# Reading a nanobody interface on a bacterial carrier domain, one edit at a time

The target is a carrier domain-containing protein from Bacteria, and the binder is a nanobody of 119 residues. Carrier domains are small helical proteins that hold reaction intermediates on a flexible prosthetic arm.

Target sequence: MSGAVDFEDVVFRAIDRVNELLPDSSALAKRADEPLAAVGSKLDSMGIVNLIVAVEEEVIRQCGAQISLADMRGNEANDPLETVGSLIDHLANTLHCT

Starting binder sequence: EVQLVESGGGLVQPGGSLRLSCAASGFTFSDYPMSWVRQAPGKGLEWVSYIGSLGLTKNYADSVKGRFTISRDNSKNTLYLQMNSLRAEDTASYYCARYTEDKDSLDVWGQGTLVTVSS

Folding the sequences together gives this model.
Amino acid sequence: MSGAVDFEDVVFRAIDRVNELLPDSSALAKRADEPLAAVGSKLDSMGIVNLIVAVEEEVIRQCGAQISLADMRGNEANDPLETVGSLIDHLANTLHCT
Amino acid sequence: EVQLVESGGGLVQPGGSLRLSCAASGFTFSDYPMSWVRQAPGKGLEWVSYIGSLGLTKNYADSVKGRFTISRDNSKNTLYLQMNSLRAEDTASYYCARYTEDKDSLDVWGQGTLVTVSS
Repeated sequence: MSGAVDFEDVVFRAIDRVNELLPDSSALAKRADEPLAAVGSKLDSMGIVNLIVAVEEEVIRQCGAQISLADMRGNEANDPLETVGSLIDHLANTLHCT
Repeated sequence: EVQLVESGGGLVQPGGSLRLSCAASGFTFSDYPMSWVRQAPGKGLEWVSYIGSLGLTKNYADSVKGRFTISRDNSKNTLYLQMNSLRAEDTASYYCARYTEDKDSLDVWGQGTLVTVSS
């Protein structure tokens, strides 16, 4: 469908940018279960910050929306940054882009 | 070589069901969003459905919403279209197609599989 934002693509492009900053052995996989903030993640605290920035920039580029992932996180329920899949689902459920 | 091959078309009565398959080869299937597109005899191309690379994003044309379901199995490099409650107007050749790396157009198409809905 023309004009609909695919948040899988948003997150994949953000992952590509973060991976440019990582050693080859620490590259994030483009898989729904790939941990980001969850146990087993390849990202340190700087890596998480770089991912957040990359996602926010790509949302602006594709959607025209300015977001803060910190403002969208549920501290006691679900962390949207737990995995690649949870991040995609969170963006799709909270943003309405044309 | 990059290749898409559709199967599962045939003759079916109105109200019936068919499941189309699209086998992908020659590229990393899980990196690409996919669509089904159809062409009725003597008509232009009509977009039917879209699925994101991981299968988490799905979209449908209004004409098929609630009746058709797109899905994919990335472990088998296969795209599917489940078509239920078929109508005469669903008669068409059905193509699976892959998006470009920029994801703004379709660059690889299958040969198509013919679905005929007739009483």

Every structure and every binding outcome described here comes from a structure prediction model; none has been measured in the laboratory. Residue numbers count sequentially along each chain as shown, not by an antibody numbering scheme.

The modelled site on the target combines a loop near the start of the chain (Met1 to Asp6), a helical stretch (Phe7 to Asp16), a second loop (Lys30 to Ala32) and helical Ile88. It mixes greasy patches with several acids: Asp6, Glu8, Asp9 and Asp16.

In the starting design, most of the contact comes from the binder's CDR2. The backbones of Ser53, Leu54, Leu56 and Thr57 all hydrogen-bond to target Glu8. Leu54 also lies against Phe12, Arg31 and Ala32, while Leu56 reaches Ile88. Tyr50 and Thr57 each hydrogen-bond to Asp6. Framework Trp47 covers Met1. In CDR3, the backbones of Glu101 and Asp102 hydrogen-bond to Arg13, and Lys103 sits against Asp9.

For each variant, try to guess the outcome from the edit in the heading before reading on. The incumbent is the best design so far, and each variant is compared with it.

## 1. L54Y

The edit L54Y, in CDR2, is predicted to be severely damaging, so the starting design remains the incumbent. Leu54 nestles among target residues Glu8, Phe12, Arg31 and Ala32, and its backbone hydrogen-bonds to Glu8. With Tyr54, the model finds no placement it trusts. A likely reason is size: tyrosine is bulkier than leucine and carries a polar hydroxyl into a contact that leucine fills with hydrocarbon alone.

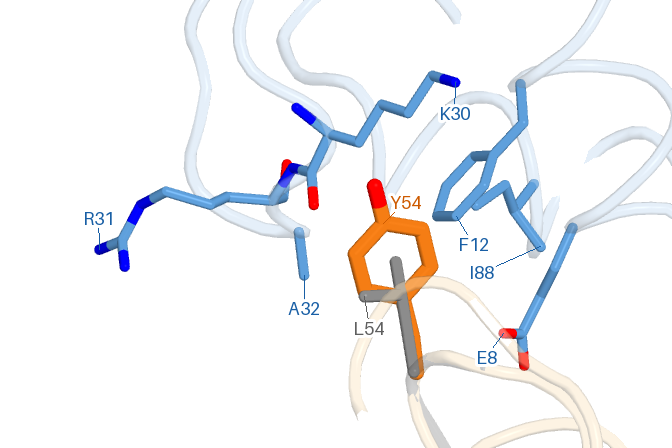
L54Y laid onto the earlier design's pose, with the old side chain in gray, the new one in orange and target residues, including Glu8, Phe12 and Arg31, in blue. In every panel, a dashed line is a polar contact in that particular model; the text goes by what most predictions agree on, which may be fewer bonds.

## 2. T57S

The edit T57S, also in CDR2, is predicted to be tolerated, with affinity about unchanged; the incumbent stays. Ser57 keeps the hydrogen bond to target Asp6 and the backbone hydrogen bond to Glu8, and now touches Glu8 as well. Elsewhere, the backbone of Gly55 gains a hydrogen bond to Glu8, while Ser53 loses its contact with Phe12 and Glu101 its backbone bond to Arg13. Serine probably passes because it retains threonine's hydroxyl.

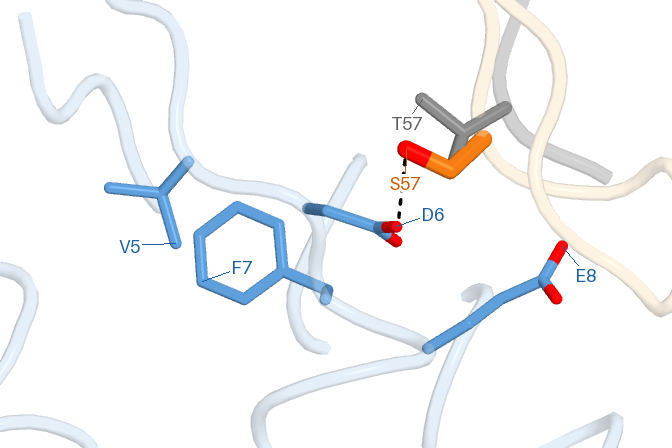
T57S, shown with target residues Val5, Asp6, Phe7 and Glu8.

## 3. L56M

The edit L56M, near the end of the same loop, comes out ahead in the prediction and becomes the new incumbent. Leu56 rests on target Glu8 and Ile88, with its backbone hydrogen-bonded to Glu8. Met56 keeps all of this and adds a contact with Gly85. The longer, flexible and still greasy methionine side chain may simply cover a little more of the helical surface.

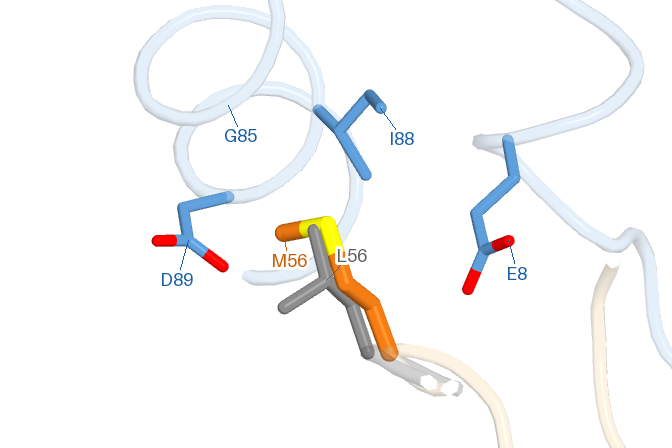
L56M, shown with target residues Glu8, Gly85, Ile88 and Asp89.

## 4. L54K

With L54K, position 54 is tested again, now on the incumbent carrying Met56. The edit is expected to reduce affinity greatly, and it is not carried forward. Leu54 still meets Glu8, Phe12 and Arg31 of the target, but Lys54 leaves the model without a dependable pose. Lysine could in principle pair with Glu8, yet it also brings a positive charge towards Arg31 and into a largely greasy contact, which plausibly costs more.

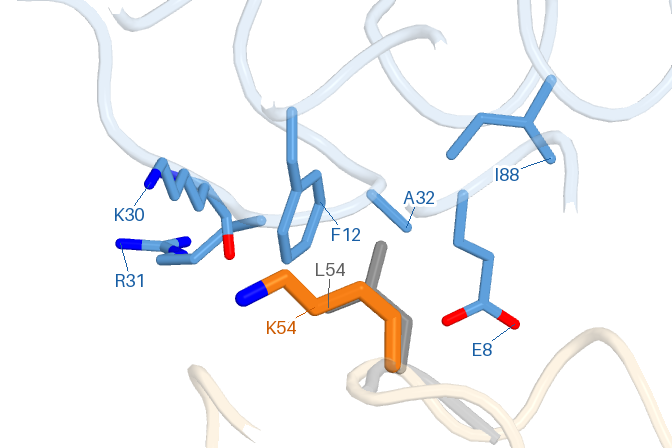
L54K laid onto the earlier design's pose, with target residues including Glu8, Phe12, Lys30 and Arg31.

## 5. N59F

The edit N59F, at the far end of CDR2, is predicted to enhance affinity and gives a new incumbent. Asn59 makes only glancing contact with target Ser2 and Ala4. Phe59 settles against Ala4, although framework Trp47 gives up its contact with Ser2. The inference is that a large aromatic ring makes better use of this small, nonpolar alanine than a polar amide does.

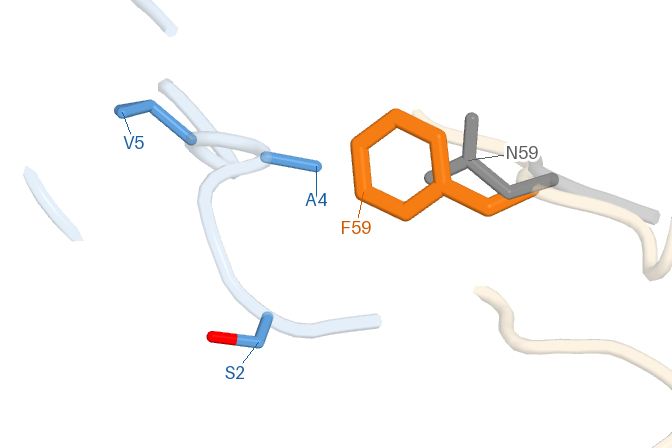
N59F, shown with target residues Ser2, Ala4 and Val5.

## 6. Y50F

The edit Y50F, at the start of CDR2, is predicted to destabilize the complex badly; the incumbent with Met56 and Phe59 stands. It removes a single hydroxyl. Tyr50 both touches target Asp6 and hydrogen-bonds to it; Phe50 still touches Asp6, and meets Met1 too, but the hydrogen bond is gone and the whole pose shifts. The lost hydroxyl is the likeliest cause, since the ring itself is retained.

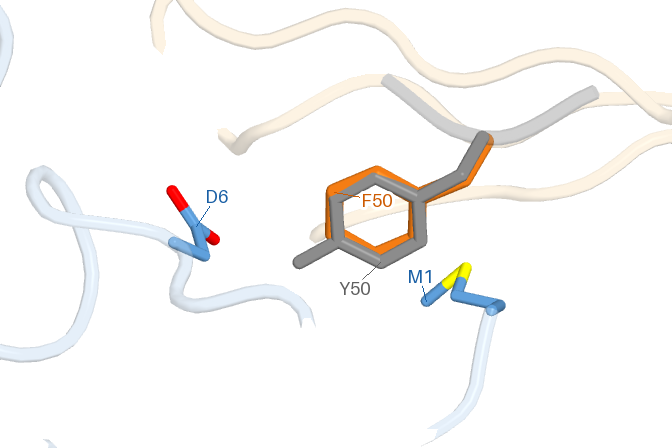
Y50F, shown with target residues Met1 and Asp6.

## 7. Y50N/T57A

The paired edit Y50N/T57A falls far behind in the prediction and is dropped. In the incumbent, Tyr50 hydrogen-bonds to target Asp6, and Thr57 hydrogen-bonds to both Asp6 and Glu8. With Asn50 and Ala57 together, no reliable pose emerges. The pair strips away an aromatic ring and a hydroxyl at one position and a second hydroxyl at the other, which probably weakens the hold on the acids. The two edits arrive together, so the damage cannot be divided between them.

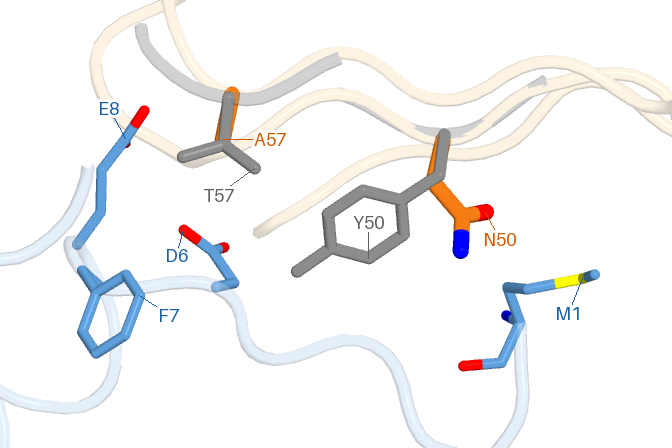
Y50N/T57A laid onto the earlier design's pose, with target residues Met1, Asp6, Phe7 and Glu8.

## 8. F59G

The edit F59G replaces the incumbent's Phe59 with glycine and is predicted to be highly damaging; Phe59 stays. Phe59 lies against target Ala4, whereas Gly59 has no side chain to offer, and the model loses its confidence in the pose. Loss of the aromatic surface is the simplest explanation, though glycine's added backbone flexibility could also contribute.

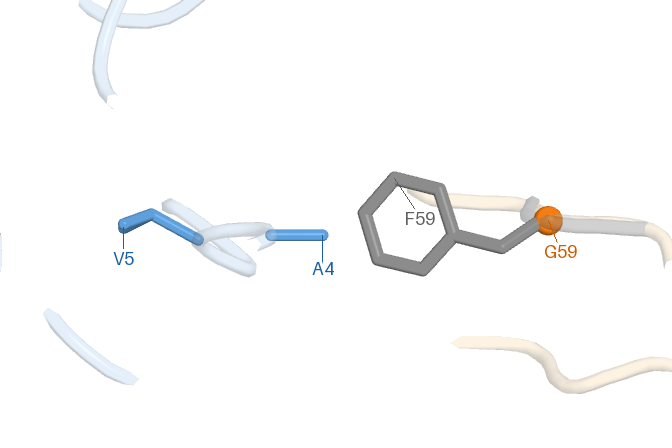
F59G laid onto the earlier design's pose, with target residues Ala4 and Val5.

## 9. D102Y

The edit D102Y moves attention to CDR3, and it is predicted to reduce affinity severely. The incumbent is kept. Asp102 has only a light contact with target Arg13, and Tyr102 yields no convincing pose. Exchanging a small acid for a bulky neutral ring removes a negative charge near a positive one, which may matter, but so slight a contact does not fully account for so large a loss.

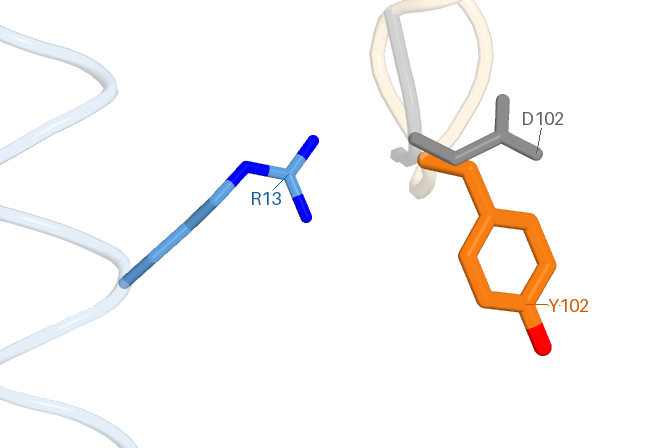
D102Y laid onto the earlier design's pose, with target residue Arg13.

## 10. S53A/E101Y

The paired edit S53A/E101Y, one change in CDR2 and one in CDR3, is predicted to be advantageous and becomes the incumbent. Ala53 preserves what Ser53 had: the backbone hydrogen bond to target Glu8 and the contact with Phe12. Tyr101 keeps the backbone hydrogen bond to Arg13, then adds side-chain contact with Arg13 and a hydrogen bond to Asp16. The new contacts all belong to Tyr101, which makes it the more likely source of the gain, but neither edit is tested alone.

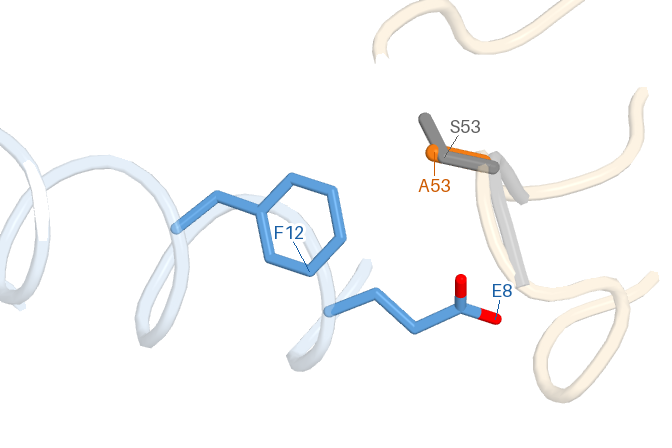
The S53A part of S53A/E101Y, shown with target residues Glu8 and Phe12.

## 11. G52S/M56D

The paired edit G52S/M56D, within CDR2, is predicted to be gravely damaging, so the incumbent is unchanged. Gly52 lies close to target Asp6 and Glu8 with little real contact; Met56 covers Glu8, Gly85 and Ile88. The variant has no pose the model stands behind. Asp56 would put a negative charge beside Glu8 in place of a greasy side chain, a plausible source of trouble, but the share owed to Ser52 is unknown.

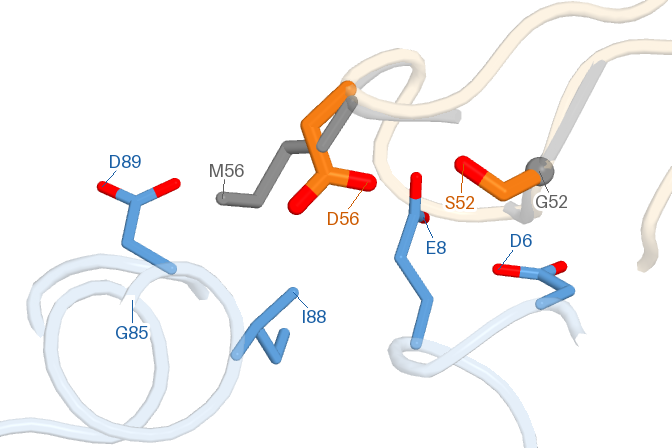
G52S/M56D laid onto the earlier design's pose, with target residues including Asp6, Glu8, Gly85 and Ile88.

## 12. L54N

The edit L54N comes out far behind in the prediction, and Leu54 is retained. Leucine's contacts with target Glu8, Phe12, Arg31 and Ala32 are replaced by an arrangement too uncertain to interpret. Asparagine is close to leucine in size but polar, which suggests that shape alone is not enough here and that greasy character counts too.

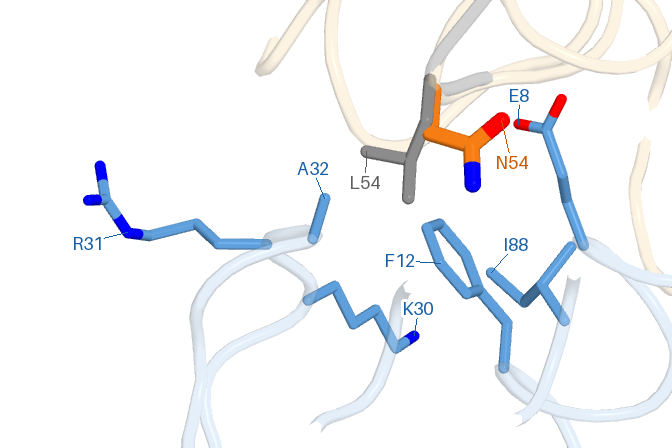
L54N laid onto the earlier design's pose, with target residues including Glu8, Phe12, Arg31 and Ala32.

## 13. D31W

The edit D31W, in CDR1, makes next to no difference in the prediction; the incumbent is kept. Asp31 only grazes target Phe12 and Lys30, while Trp31 lies firmly against Lys30. The extra contact brings no predicted benefit. One possible reason is that the tryptophan gives up a negative charge near the positive lysine, offsetting what its surface gains.

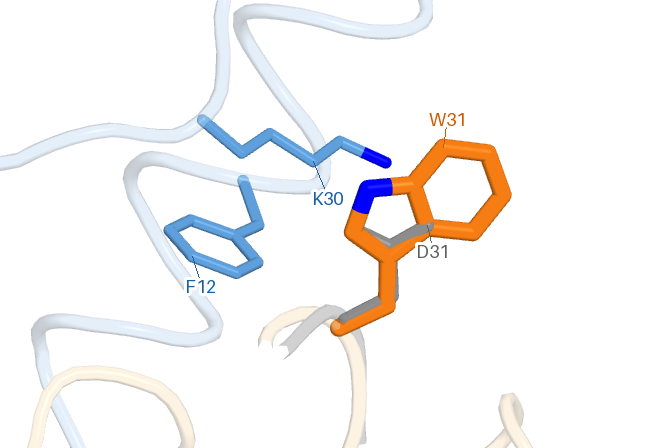
D31W, shown with target residues Phe12 and Lys30.

## 14. Y50H

The edit Y50H is expected to weaken binding drastically and is not adopted. Tyr50 touches target Asp6 and hydrogen-bonds to it; His50 leaves the pose unresolved. Histidine is aromatic and can form hydrogen bonds, but it is smaller than tyrosine and lacks the hydroxyl. Its failure fits the idea that this position needs both tyrosine's ring and its reach.

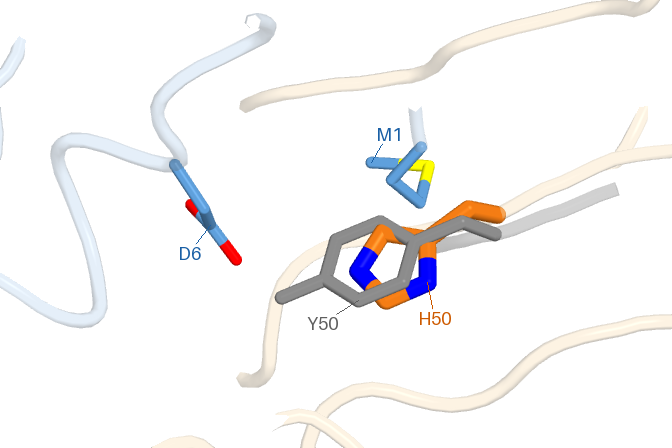
Y50H, shown with target residues Met1 and Asp6.

## 15. G55T

The edit G55T, at the tip of CDR2, is predicted to be profoundly destabilizing; Gly55 remains. Glycine sits near target Glu8 with scarcely any contact, so there is little binding surface to lose, yet Thr55 gives no credible pose. The cause is probably the added bulk, or the reduced backbone freedom, in a loop whose neighbours hydrogen-bond to Glu8 through their backbones.

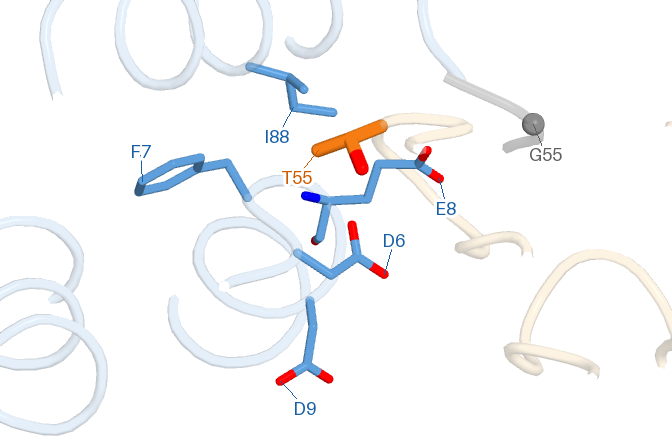
G55T laid onto the earlier design's pose, with target residues including Asp6, Glu8 and Ile88.

## 16. T57D

The edit T57D is predicted to harm the complex greatly, and the incumbent holds. Thr57 hydrogen-bonds to target Asp6 and Glu8; Asp57 leaves the model with no settled pose. Here the chemistry is easy to read: a third acid placed beside two others should be repelled, whereas threonine's neutral hydroxyl can hydrogen-bond to both.

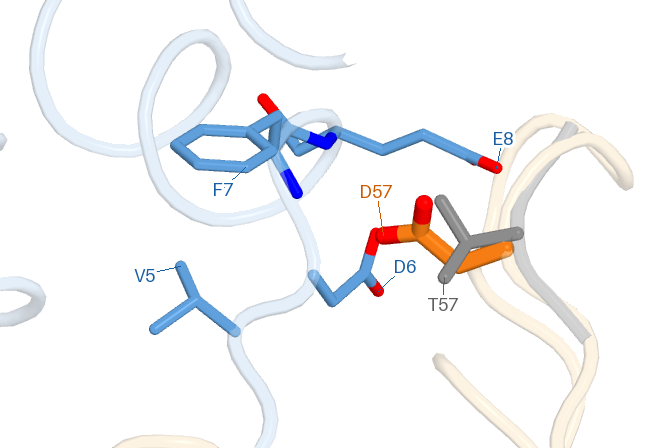
T57D laid onto the earlier design's pose, with target residues Val5, Asp6, Phe7 and Glu8.

## 17. P33A

The edit P33A, in CDR1, falls behind the incumbent in the prediction, by a clear but not extreme margin, and is set aside. Pro33 makes a marginal contact with target Asp6, which Ala33 does not keep. Meanwhile binder Tyr101 gains contact with Asp16 and a hydrogen bond to Lys30. On contacts alone the variant might look improved, so they do not explain the result.

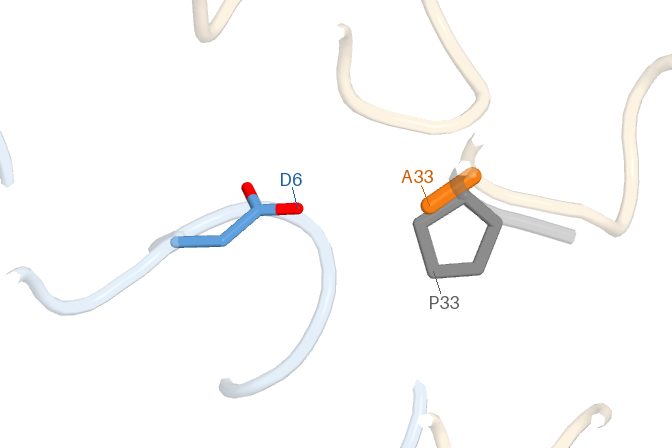
P33A, shown with target residue Asp6.

## The final design

The overall best is the variant from trial 10, which carries S53A, L56M, N59F and E101Y relative to the start. It is predicted to bind far better than the starting design, with moderate confidence in the modelled interface.

Final binder sequence: EVQLVESGGGLVQPGGSLRLSCAASGFTFSDYPMSWVRQAPGKGLEWVSYIGALGMTKFYADSVKGRFTISRDNSKNTLYLQMNSLRAEDTASYYCARYTYDKDSLDVWGQGTLVTVSS

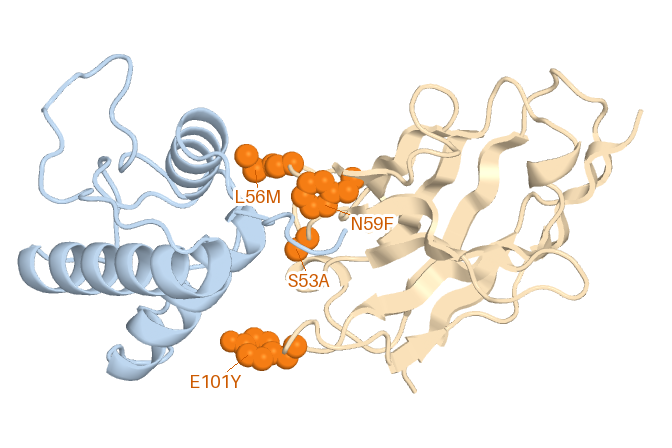
The whole final complex, with the target in pale blue, the binder in pale orange and the side chains that differ from the start as orange spheres.

## What this target wants from a binder

The predictions favor a CDR2 that lies along Glu8 and hydrogen-bonds to it through its backbone, with side chains chosen to suit the surface on either side.

Position 54 is the greasy anchor, facing Phe12, Arg31 and Ala32. Leucine is favored; a larger aromatic, a positive charge and a polar amide all fail there. Position 56 also favors a greasy side chain, with methionine ahead of leucine over Gly85 and Ile88. Aspartate looks unwise, though it was tried only alongside G52S.

Near Asp6, position 50 favors tyrosine: phenylalanine and histidine each fail, as does asparagine when paired with T57A. Position 57 favors a small neutral hydroxyl, with threonine and serine about equal and aspartate strongly disfavored. Alanine is doubtful there, having been tried only with Y50N. Position 59 favors phenylalanine against Ala4, ahead of asparagine and far ahead of glycine.

Position 55 is best left as glycine, at least in preference to threonine. In CDR3, tyrosine at 101 is a promising partner for Arg13 and Asp16, with the caution that it arrived together with S53A, while tyrosine one position later, at 102, is strongly disfavored. In CDR1, proline at 33 is preferred to alanine, and position 31 appears permissive.

Two broader habits follow. Avoid adding negative charge beside Asp6 and Glu8, and do not assume that more contacts mean a better predicted binder: D31W and P33A both gain contacts without gaining predicted affinity.